Variants of an antibody Fv against a thioesterase family protein

The target is a thioesterase family protein with the sequence: MARLALTLPDCNLFSTELPVRIRDINYGQHLSNDALMAMLHEARMQWLQSQGFESELRIGDKGLIMADAAIVFGNEAFYGDVLRIRLGAAEISRASFELYYDVSQQTRTIAQAKTTMVAYDYQRQQICSLPPALRTALERQGLEK

The starting Fv is: VH: QVQLQESGPGLVKPSETLSLTCTVSGFSLKSADWHWVRQAPGKGLEWLGVIINTRLTVYNTPFTSRLTISVDTSKNQFSLKLSSVTAADTAVYYCARDDYDGFDHWGQGTLVTVSS VL: EIVLTQSPDFQSVTPKEKVTITCRASQSVEKDLHWYQQKPDQSPKLLIKHASESASGIPSRFSGSGSGTDFTLTINSLEAEDAATYYCQQSELMPFTFGQGTKLEIK

Co-folded model of the target and the binder:
Amino acid sequence: MARLALTLPDCNLFSTELPVRIRDINYGQHLSNDALMAMLHEARMQWLQSQGFESELRIGDKGLIMADAAIVFGNEAFYGDVLRIRLGAAEISRASFELYYDVSQQTRTIAQAKTTMVAYDYQRQQICSLPPALRTALERQGLEK
Amino acid sequence: QVQLQESGPGLVKPSETLSLTCTVSGFSLKSADWHWVRQAPGKGLEWLGVIINTRLTVYNTPFTSRLTISVDTSKNQFSLKLSSVTAADTAVYYCARDDYDGFDHWGQGTLVTVSS
Amino acid sequence: EIVLTQSPDFQSVTPKEKVTITCRASQSVEKDLHWYQQKPDQSPKLLIKHASESASGIPSRFSGSGSGTDFTLTINSLEAEDAATYYCQQSELMPFTFGQGTKLEIK
Repeated sequence: MARLALTLPDCNLFSTELPVRIRDINYGQHLSNDALMAMLHEARMQWLQSQGFESELRIGDKGLIMADAAIVFGNEAFYGDVLRIRLGAAEISRASFELYYDVSQQTRTIAQAKTTMVAYDYQRQQICSLPPALRTALERQGLEK
Repeated sequence: QVQLQESGPGLVKPSETLSLTCTVSGFSLKSADWHWVRQAPGKGLEWLGVIINTRLTVYNTPFTSRLTISVDTSKNQFSLKLSSVTAADTAVYYCARDDYDGFDHWGQGTLVTVSS
Repeated sequence: EIVLTQSPDFQSVTPKEKVTITCRASQSVEKDLHWYQQKPDQSPKLLIKHASESASGIPSRFSGSGSGTDFTLTINSLEAEDAATYYCQQSELMPFTFGQGTKLEIK
């Protein structure tokens, strides 16, 4: 049975909608795995910008790196679909947190994912504590949009 | 309630590998960062390294070639291996939890002596 | 690497006196500076977190202050049980570092 399973927290950190574009389609005429990863990245970027951060490379004078990722696929998505991506945060520590992604179309699950994010000081080239402003943003529970 | 317990051999021969395990109860390894710290007799505290979210390890510079920190999530344990030990590695070894609030939980410590 | 330098290395003090221990960082650690007490043959015990916040169960006579590079641990009205070695530790940037320690003895 050993199929990978993710237990998602409440994904009330942020929500956005992204279209599946023609360039996102693989040979089998559905959303490709790497296009899905790019959509998760876009949603994460939109969340950071909604909180006043420039990007995941510029959260004040620090940033984020990704330690791992896991994806569980559900129903297929096709060109022209509009996917809702809801974000949740969990396992927040001094230097890291897990970001969860609930990707759906209406009530159909397209994918569920997790990325482990770690605070990084790009100028000093070392792992650091989560910036306080980012920690505050992670602890907000309201839905955006 | 979080509790940490170090275990492993108290005597290790020079040039061999020192191996310790920290058993964690009352909390998931993924929710905090987990550290190893040591203290040579009569000396101060020395940070060895950390495993972050069971995935990413960071080692103090002097130990990058000899130190391995790993996890066994099924047993809720994280471990330390220090290779090619010498008498200078004789110390009390501590495991510790870091949950933003400093090292708020420590194991009791275990003395490891490196001797022939 | 961020070097933490404590002062003094050793102090012999009389009960009821105020004790001040300093910790200076070689670069800013913002507020990510913590203080620990260690008694002989015991694990370190967290006293002050984030420069100035008391850890759970710590007597009110212990307080901390500072930000950036200069930090102070204060023990108001020292008690005999406070004889111990005290360490500062930064968690701003890996590798994490400890100060060299300050040993307090009761006179």

All structures here, and all verdicts on whether a mutation helps, harms or leaves binding alone, come from computation rather than measurement.

The first step is H:Asp99Leu, in CDR-H3 (H: and L: mark the heavy and light chains, target residues have no prefix, and each chain is numbered sequentially). The aspartate only grazes Ile92, in a target loop. The variant is a poorer predicted binder, so the starting Fv remains the working design. Leucine brushes Ile92, Arg94 and Arg135 without settling against them, and probably buries too little of its nonpolar surface to be useful.

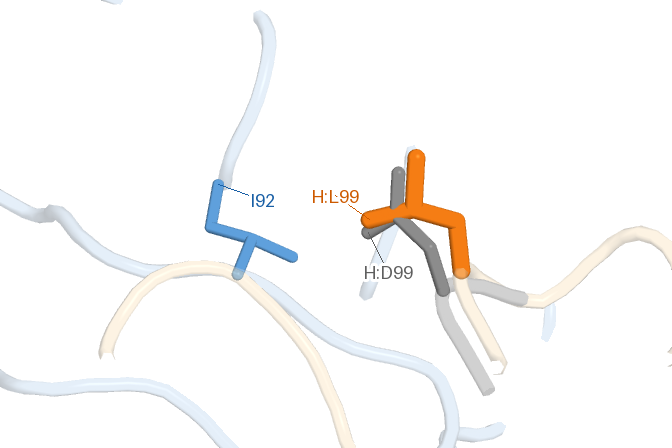
H:Asp99Leu beside Ile92, with the old side chain in gray, the new one in orange and the target in blue. The close-ups each come from a single predicted structure, whose polar contacts are dashed; the text follows the consensus of the predictions, so the two can differ.

The second step combines H:Arg55Gln + H:Asp101Ile + H:Gly102Ala. In CDR-H2, H:Arg55 forms a salt bridge with Asp68 but lies near the like charge of Lys114; the two CDR-H3 residues scarcely reach Arg94. Predicted binding is far poorer, and all three mutations are dropped. Glutamine makes only glancing contacts, and although H:Ile101 gains a backbone hydrogen bond to Arg94, other heavy-chain contacts with Glu98, Ser93 and Ile127 disappear. These losses may explain the result, but no single mutation can be blamed.

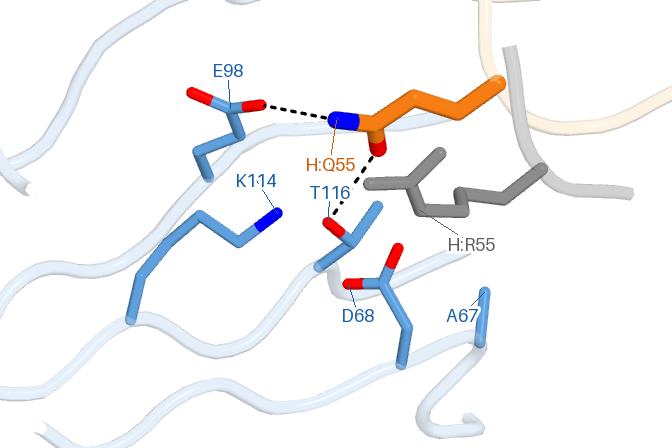
H:Arg55Gln with target residues Ala67, Asp68, Glu98, Lys114 and Thr116.

H:Ile52Arg replaces a CDR-H2 side chain that rests against Ile127, on a target strand. This gives a far poorer predicted binder, and isoleucine stays. The variant cannot be placed reliably on the target, so its contacts are unknown. A long, charged side chain plausibly fits badly where two nonpolar ones met.

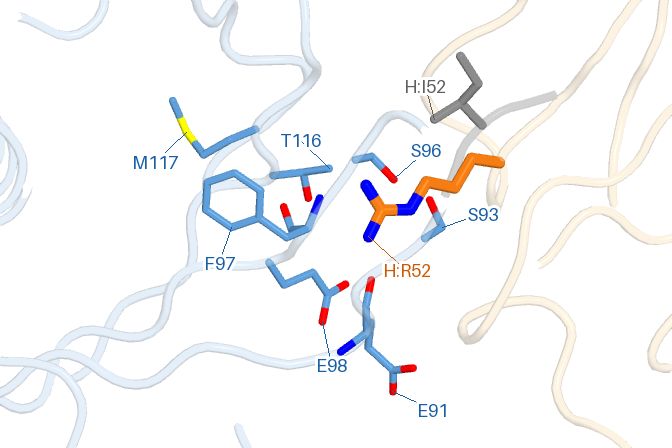
H:Ile52Arg laid onto the working design's pose, near Ser93, Ser96, Glu98 and Thr116.

In CDR-L3, L:Ser91Glu changes a serine that lies against Arg94, hydrogen-bonds to it and makes a backbone hydrogen bond to Ser129. Predicted binding is about the same, and the mutation is not adopted. Despite its opposite charge, glutamate hardly touches Arg94. H:Asp33 gains a salt bridge to that arginine while H:Tyr100 loses hold of it, so gains and losses may cancel.

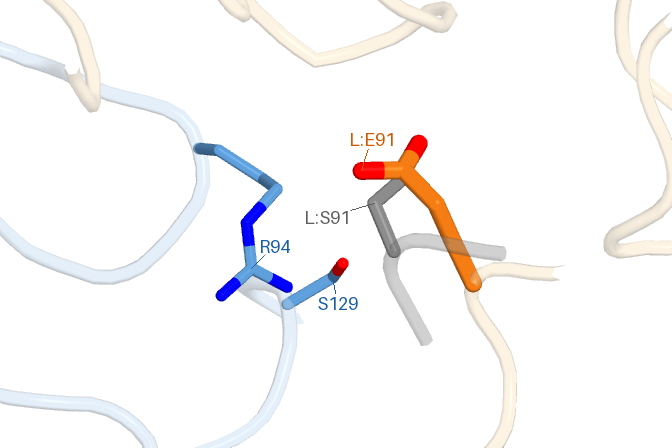
L:Ser91Glu with Arg94 and Ser129.

Next comes H:Asp33Gln + H:Asp99Trp + H:Tyr100Trp. In CDR-H1, H:Asp33 hydrogen-bonds to Ser93; H:Asp99 grazes Ile92; and H:Tyr100 leans on Arg94 and Arg135, with a backbone hydrogen bond to the former. The result is a comparable predicted binder, leaving the working design as it was. Glutamine keeps the Ser93 bond and meets Ala95, H:Trp99 bonds backbone to backbone with Arg94, and H:Trp100 covers Ile92 through Arg94 as well as Arg135. The added contact brings no clear benefit, perhaps because L:Glu92 loses its backbone bond with Ser129.

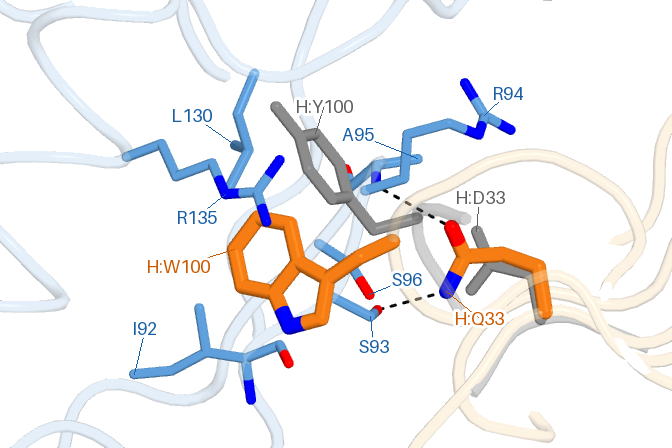
H:Tyr100Trp and H:Asp33Gln with Ile92, Ser93, Arg94, Ala95 and Arg135.

The sixth step is H:Asn53His + H:Asp98Ala + L:His50Met. H:Asn53 hydrogen-bonds to Glu98 and touches Thr116, H:Asp98 in CDR-H3 forms a salt bridge with Arg94, and L:His50 in CDR-L2 skims that same arginine. The combination is a poorer predicted binder and is set aside. H:His53 keeps the Glu98 bond and adds one to the Glu91 backbone, and methionine stays marginal, but alanine has no stable contact. Losing the Arg94 salt bridge is a likely cause, though contacts with Glu98, Ser93 and Ile127 also lapse elsewhere.

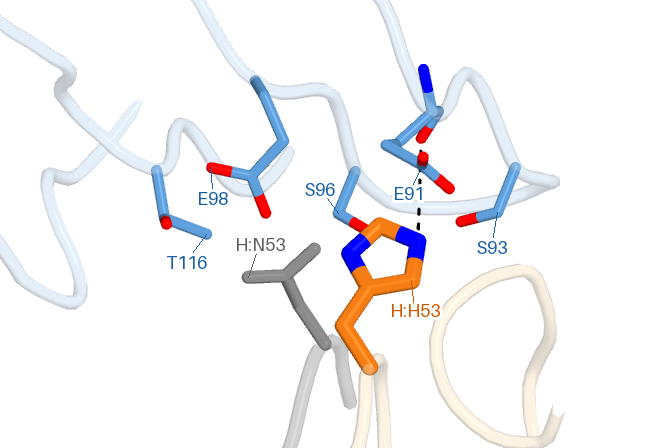
H:Asn53His among Glu91, Ser93, Ser96, Glu98 and Thr116.

L:Met94Val alters a CDR-L3 residue that both presses against Ile127 and pairs with its backbone. Valine makes a poorer predicted binder, so methionine is retained. Both interactions survive, and the contacts therefore do not explain the decline. The shorter, branched side chain may simply fit less closely.

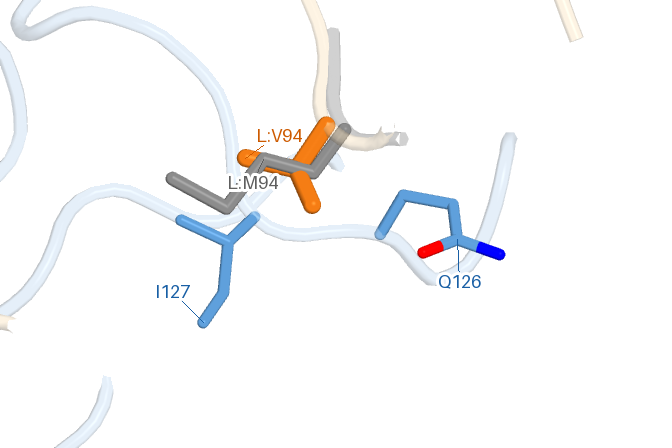
L:Met94Val next to Gln126 and Ile127.

In the same loop, L:Glu92Tyr replaces a glutamate that has salt bridges with Lys62 and Arg124 and a backbone bond with Ser129. Predicted binding becomes much poorer, and the mutation is discarded. Tyrosine manages only a hydrogen bond to Lys62. A neutral ring cannot balance these basic loop residues, and its bulk may also pull the backbone away from Ser129.

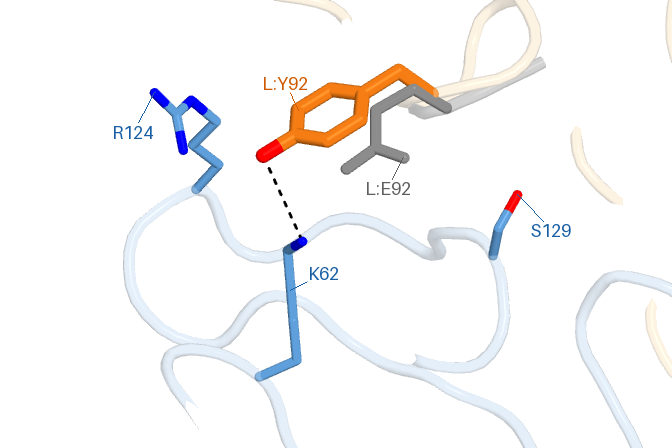
L:Glu92Tyr with Lys62, Arg124 and Ser129.

H:Asp98Asn turns the carboxylate paired with Arg94 into an amide of nearly the same shape. The variant is a far poorer predicted binder, and aspartate is kept. No dependable model of the complex emerges, but since size hardly changes, the negative charge is probably what matters. This agrees with the decline seen when alanine occupied the position alongside other mutations.

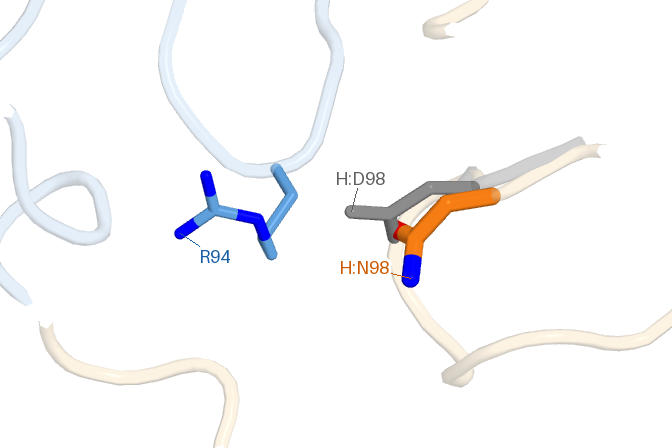
H:Asp98Asn and the target's Arg94.

L:Leu93Asn exchanges a CDR-L3 leucine that nestles against Asp121, Arg124 and Gln126. The outcome is a poorer predicted binder, which is not carried forward. Asparagine hydrogen-bonds to Arg124 but gives up the packing, and neighboring L:Glu92 loses its salt bridge to that arginine. Polar target residues still have nonpolar stems, and these seem to prefer a hydrophobic partner here.

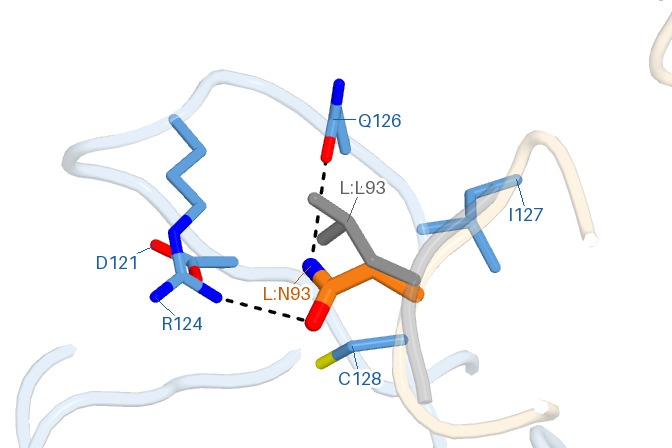
L:Leu93Asn near Asp121, Arg124 and Gln126.

H:Asp99Lys reverses the charge of the CDR-H3 aspartate that grazes Ile92. This variant is a better predicted binder and becomes the working design. Lysine hydrogen-bonds to the Ile92 backbone and H:Asp33 gains a bond to the Ala95 backbone, although H:Lys30 loses its salt bridge with Glu98 and H:Asn53 leaves Thr116. Leucine also removed the acid and fared worse, so the gain likely owes something to lysine's own charge or hydrogen bonding.

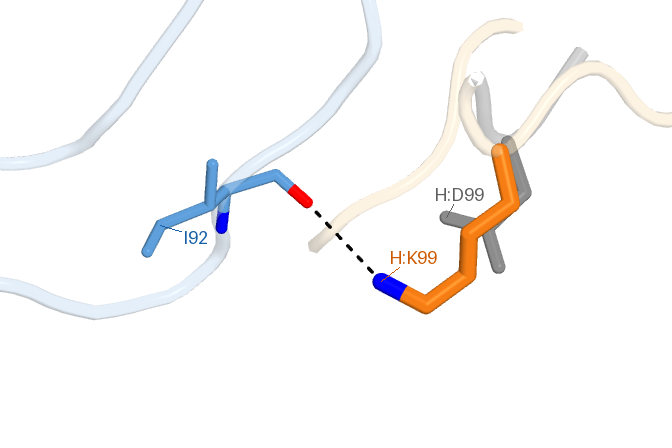
H:Asp99Lys beside Ile92.

On this background, H:Ser31Gly removes a CDR-H1 side chain that sits against Glu91. Predicted binding is better, and glycine joins the working design. It touches Glu91, Ile92 and Ser93 only lightly; elsewhere, H:Arg55 settles onto Thr116 and L:Ser91 loses its backbone bond to Ser129. These contacts offer no clear explanation, though glycine may let the loop adopt a more comfortable shape.

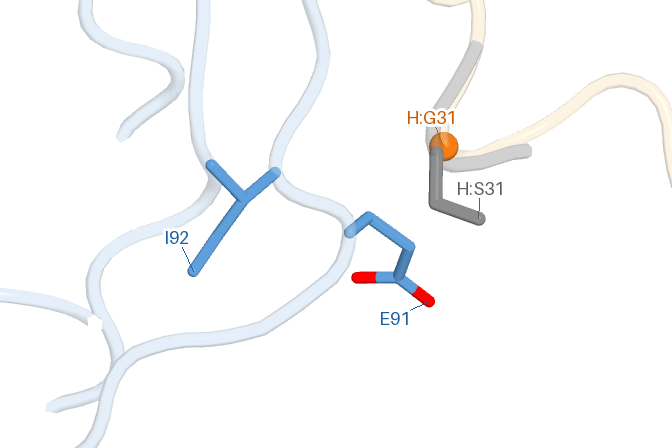
H:Ser31Gly with Glu91 and Ile92.

The next step is H:Arg55Val + L:Asp32Glu + L:Leu93Ile. H:Arg55 now touches Thr116 while pairing with Asp68 near Lys114, L:Asp32 in CDR-L1 forms a salt bridge with Arg94, and L:Leu93 lies against Asp121, Arg124 and Gln126. Together they give a better predicted binder, and all three are kept. Valine fits against Ala67 and Thr116 on the target's strands, and both light-chain replacements preserve their predecessors' contacts. H:Lys30 regains its Glu98 salt bridge, albeit close to Lys114, while the bridges from L:Glu30 to Lys62 and from L:Glu92 to Arg124 are lost. A small nonpolar residue may suit the mixed charges around H:55 better than arginine does, but its contribution cannot be separated from the others.

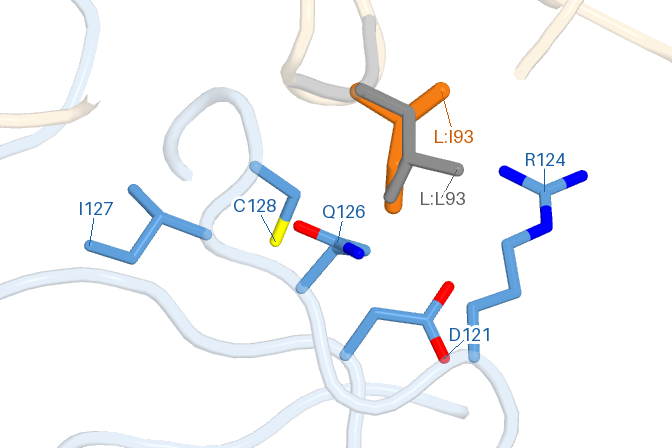
L:Leu93Ile near Asp121, Arg124 and Gln126.

H:Tyr100His puts a smaller ring in place of the tyrosine lying against Arg94 and the helical residue Arg135. Predicted binding is essentially unchanged, and tyrosine stays. Histidine keeps the backbone bond to Arg94 and the packing with Arg135, trading its packing against Arg94 for a hydrogen bond to Arg135. The exchange appears to be roughly even.

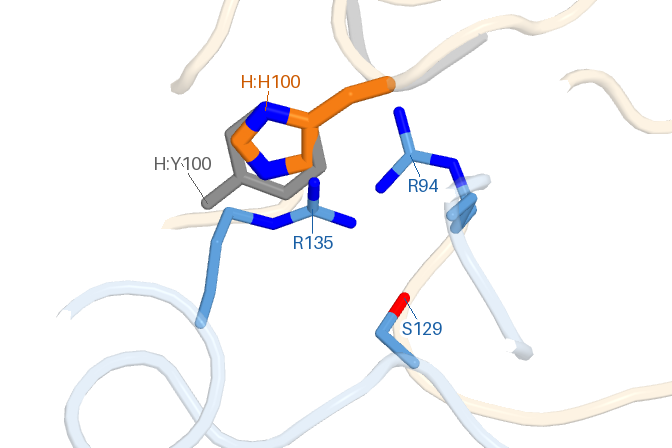
H:Tyr100His with Arg94, Ser129 and Arg135.

The best design of the series carries H:Ser31Gly + H:Arg55Val + H:Asp99Lys + L:Asp32Glu + L:Leu93Ile. It is a far better predicted binder than the starting Fv, and its interface is modelled with confidence.

Its sequence is: VH: QVQLQESGPGLVKPSETLSLTCTVSGFSLKGADWHWVRQAPGKGLEWLGVIINTVLTVYNTPFTSRLTISVDTSKNQFSLKLSSVTAADTAVYYCARDKYDGFDHWGQGTLVTVSS VL: EIVLTQSPDFQSVTPKEKVTITCRASQSVEKELHWYQQKPDQSPKLLIKHASESASGIPSRFSGSGSGTDFTLTINSLEAEDAATYYCQQSEIMPFTFGQGTKLEIK

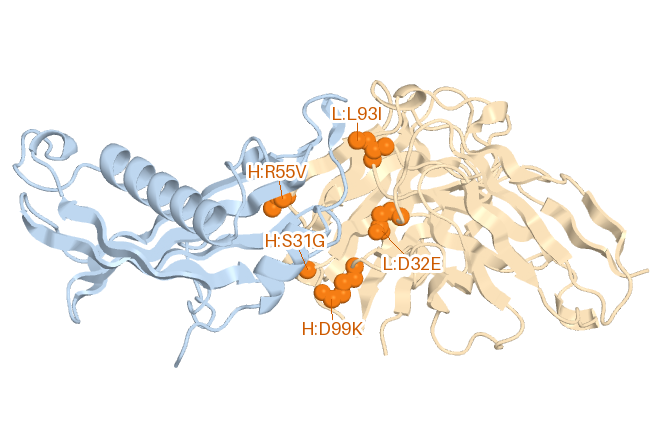
The whole final complex, with the target in pale blue, the Fv in pale orange and the side chains that differ from the start as orange spheres.

The predictions favor a binder that surrounds Arg94, with acids at H:98 and L:32, hydrogen bonds from L:His34 and L:Ser91, and rings at H:100 and L:96. They also favor hydrophobic cover for Ile127 from H:Ile52, H:Leu56 and L:Met94, a glutamate at L:92 facing Lys62, and an aliphatic side chain at L:93. Beside the target loop around Ile92, lysine is preferred at H:99 and glycine at H:31. Valine at H:55 is supported only as part of a combination.

Predicted binding suffers most among single mutations when H:Asp98 becomes an amide, L:Glu92 a tyrosine or H:Ile52 an arginine. Leucine at H:99, asparagine at L:93 and valine at L:94 are also best avoided. An additional acid at L:91 or a different ring at H:100 is tolerated, but brings no clear predicted gain.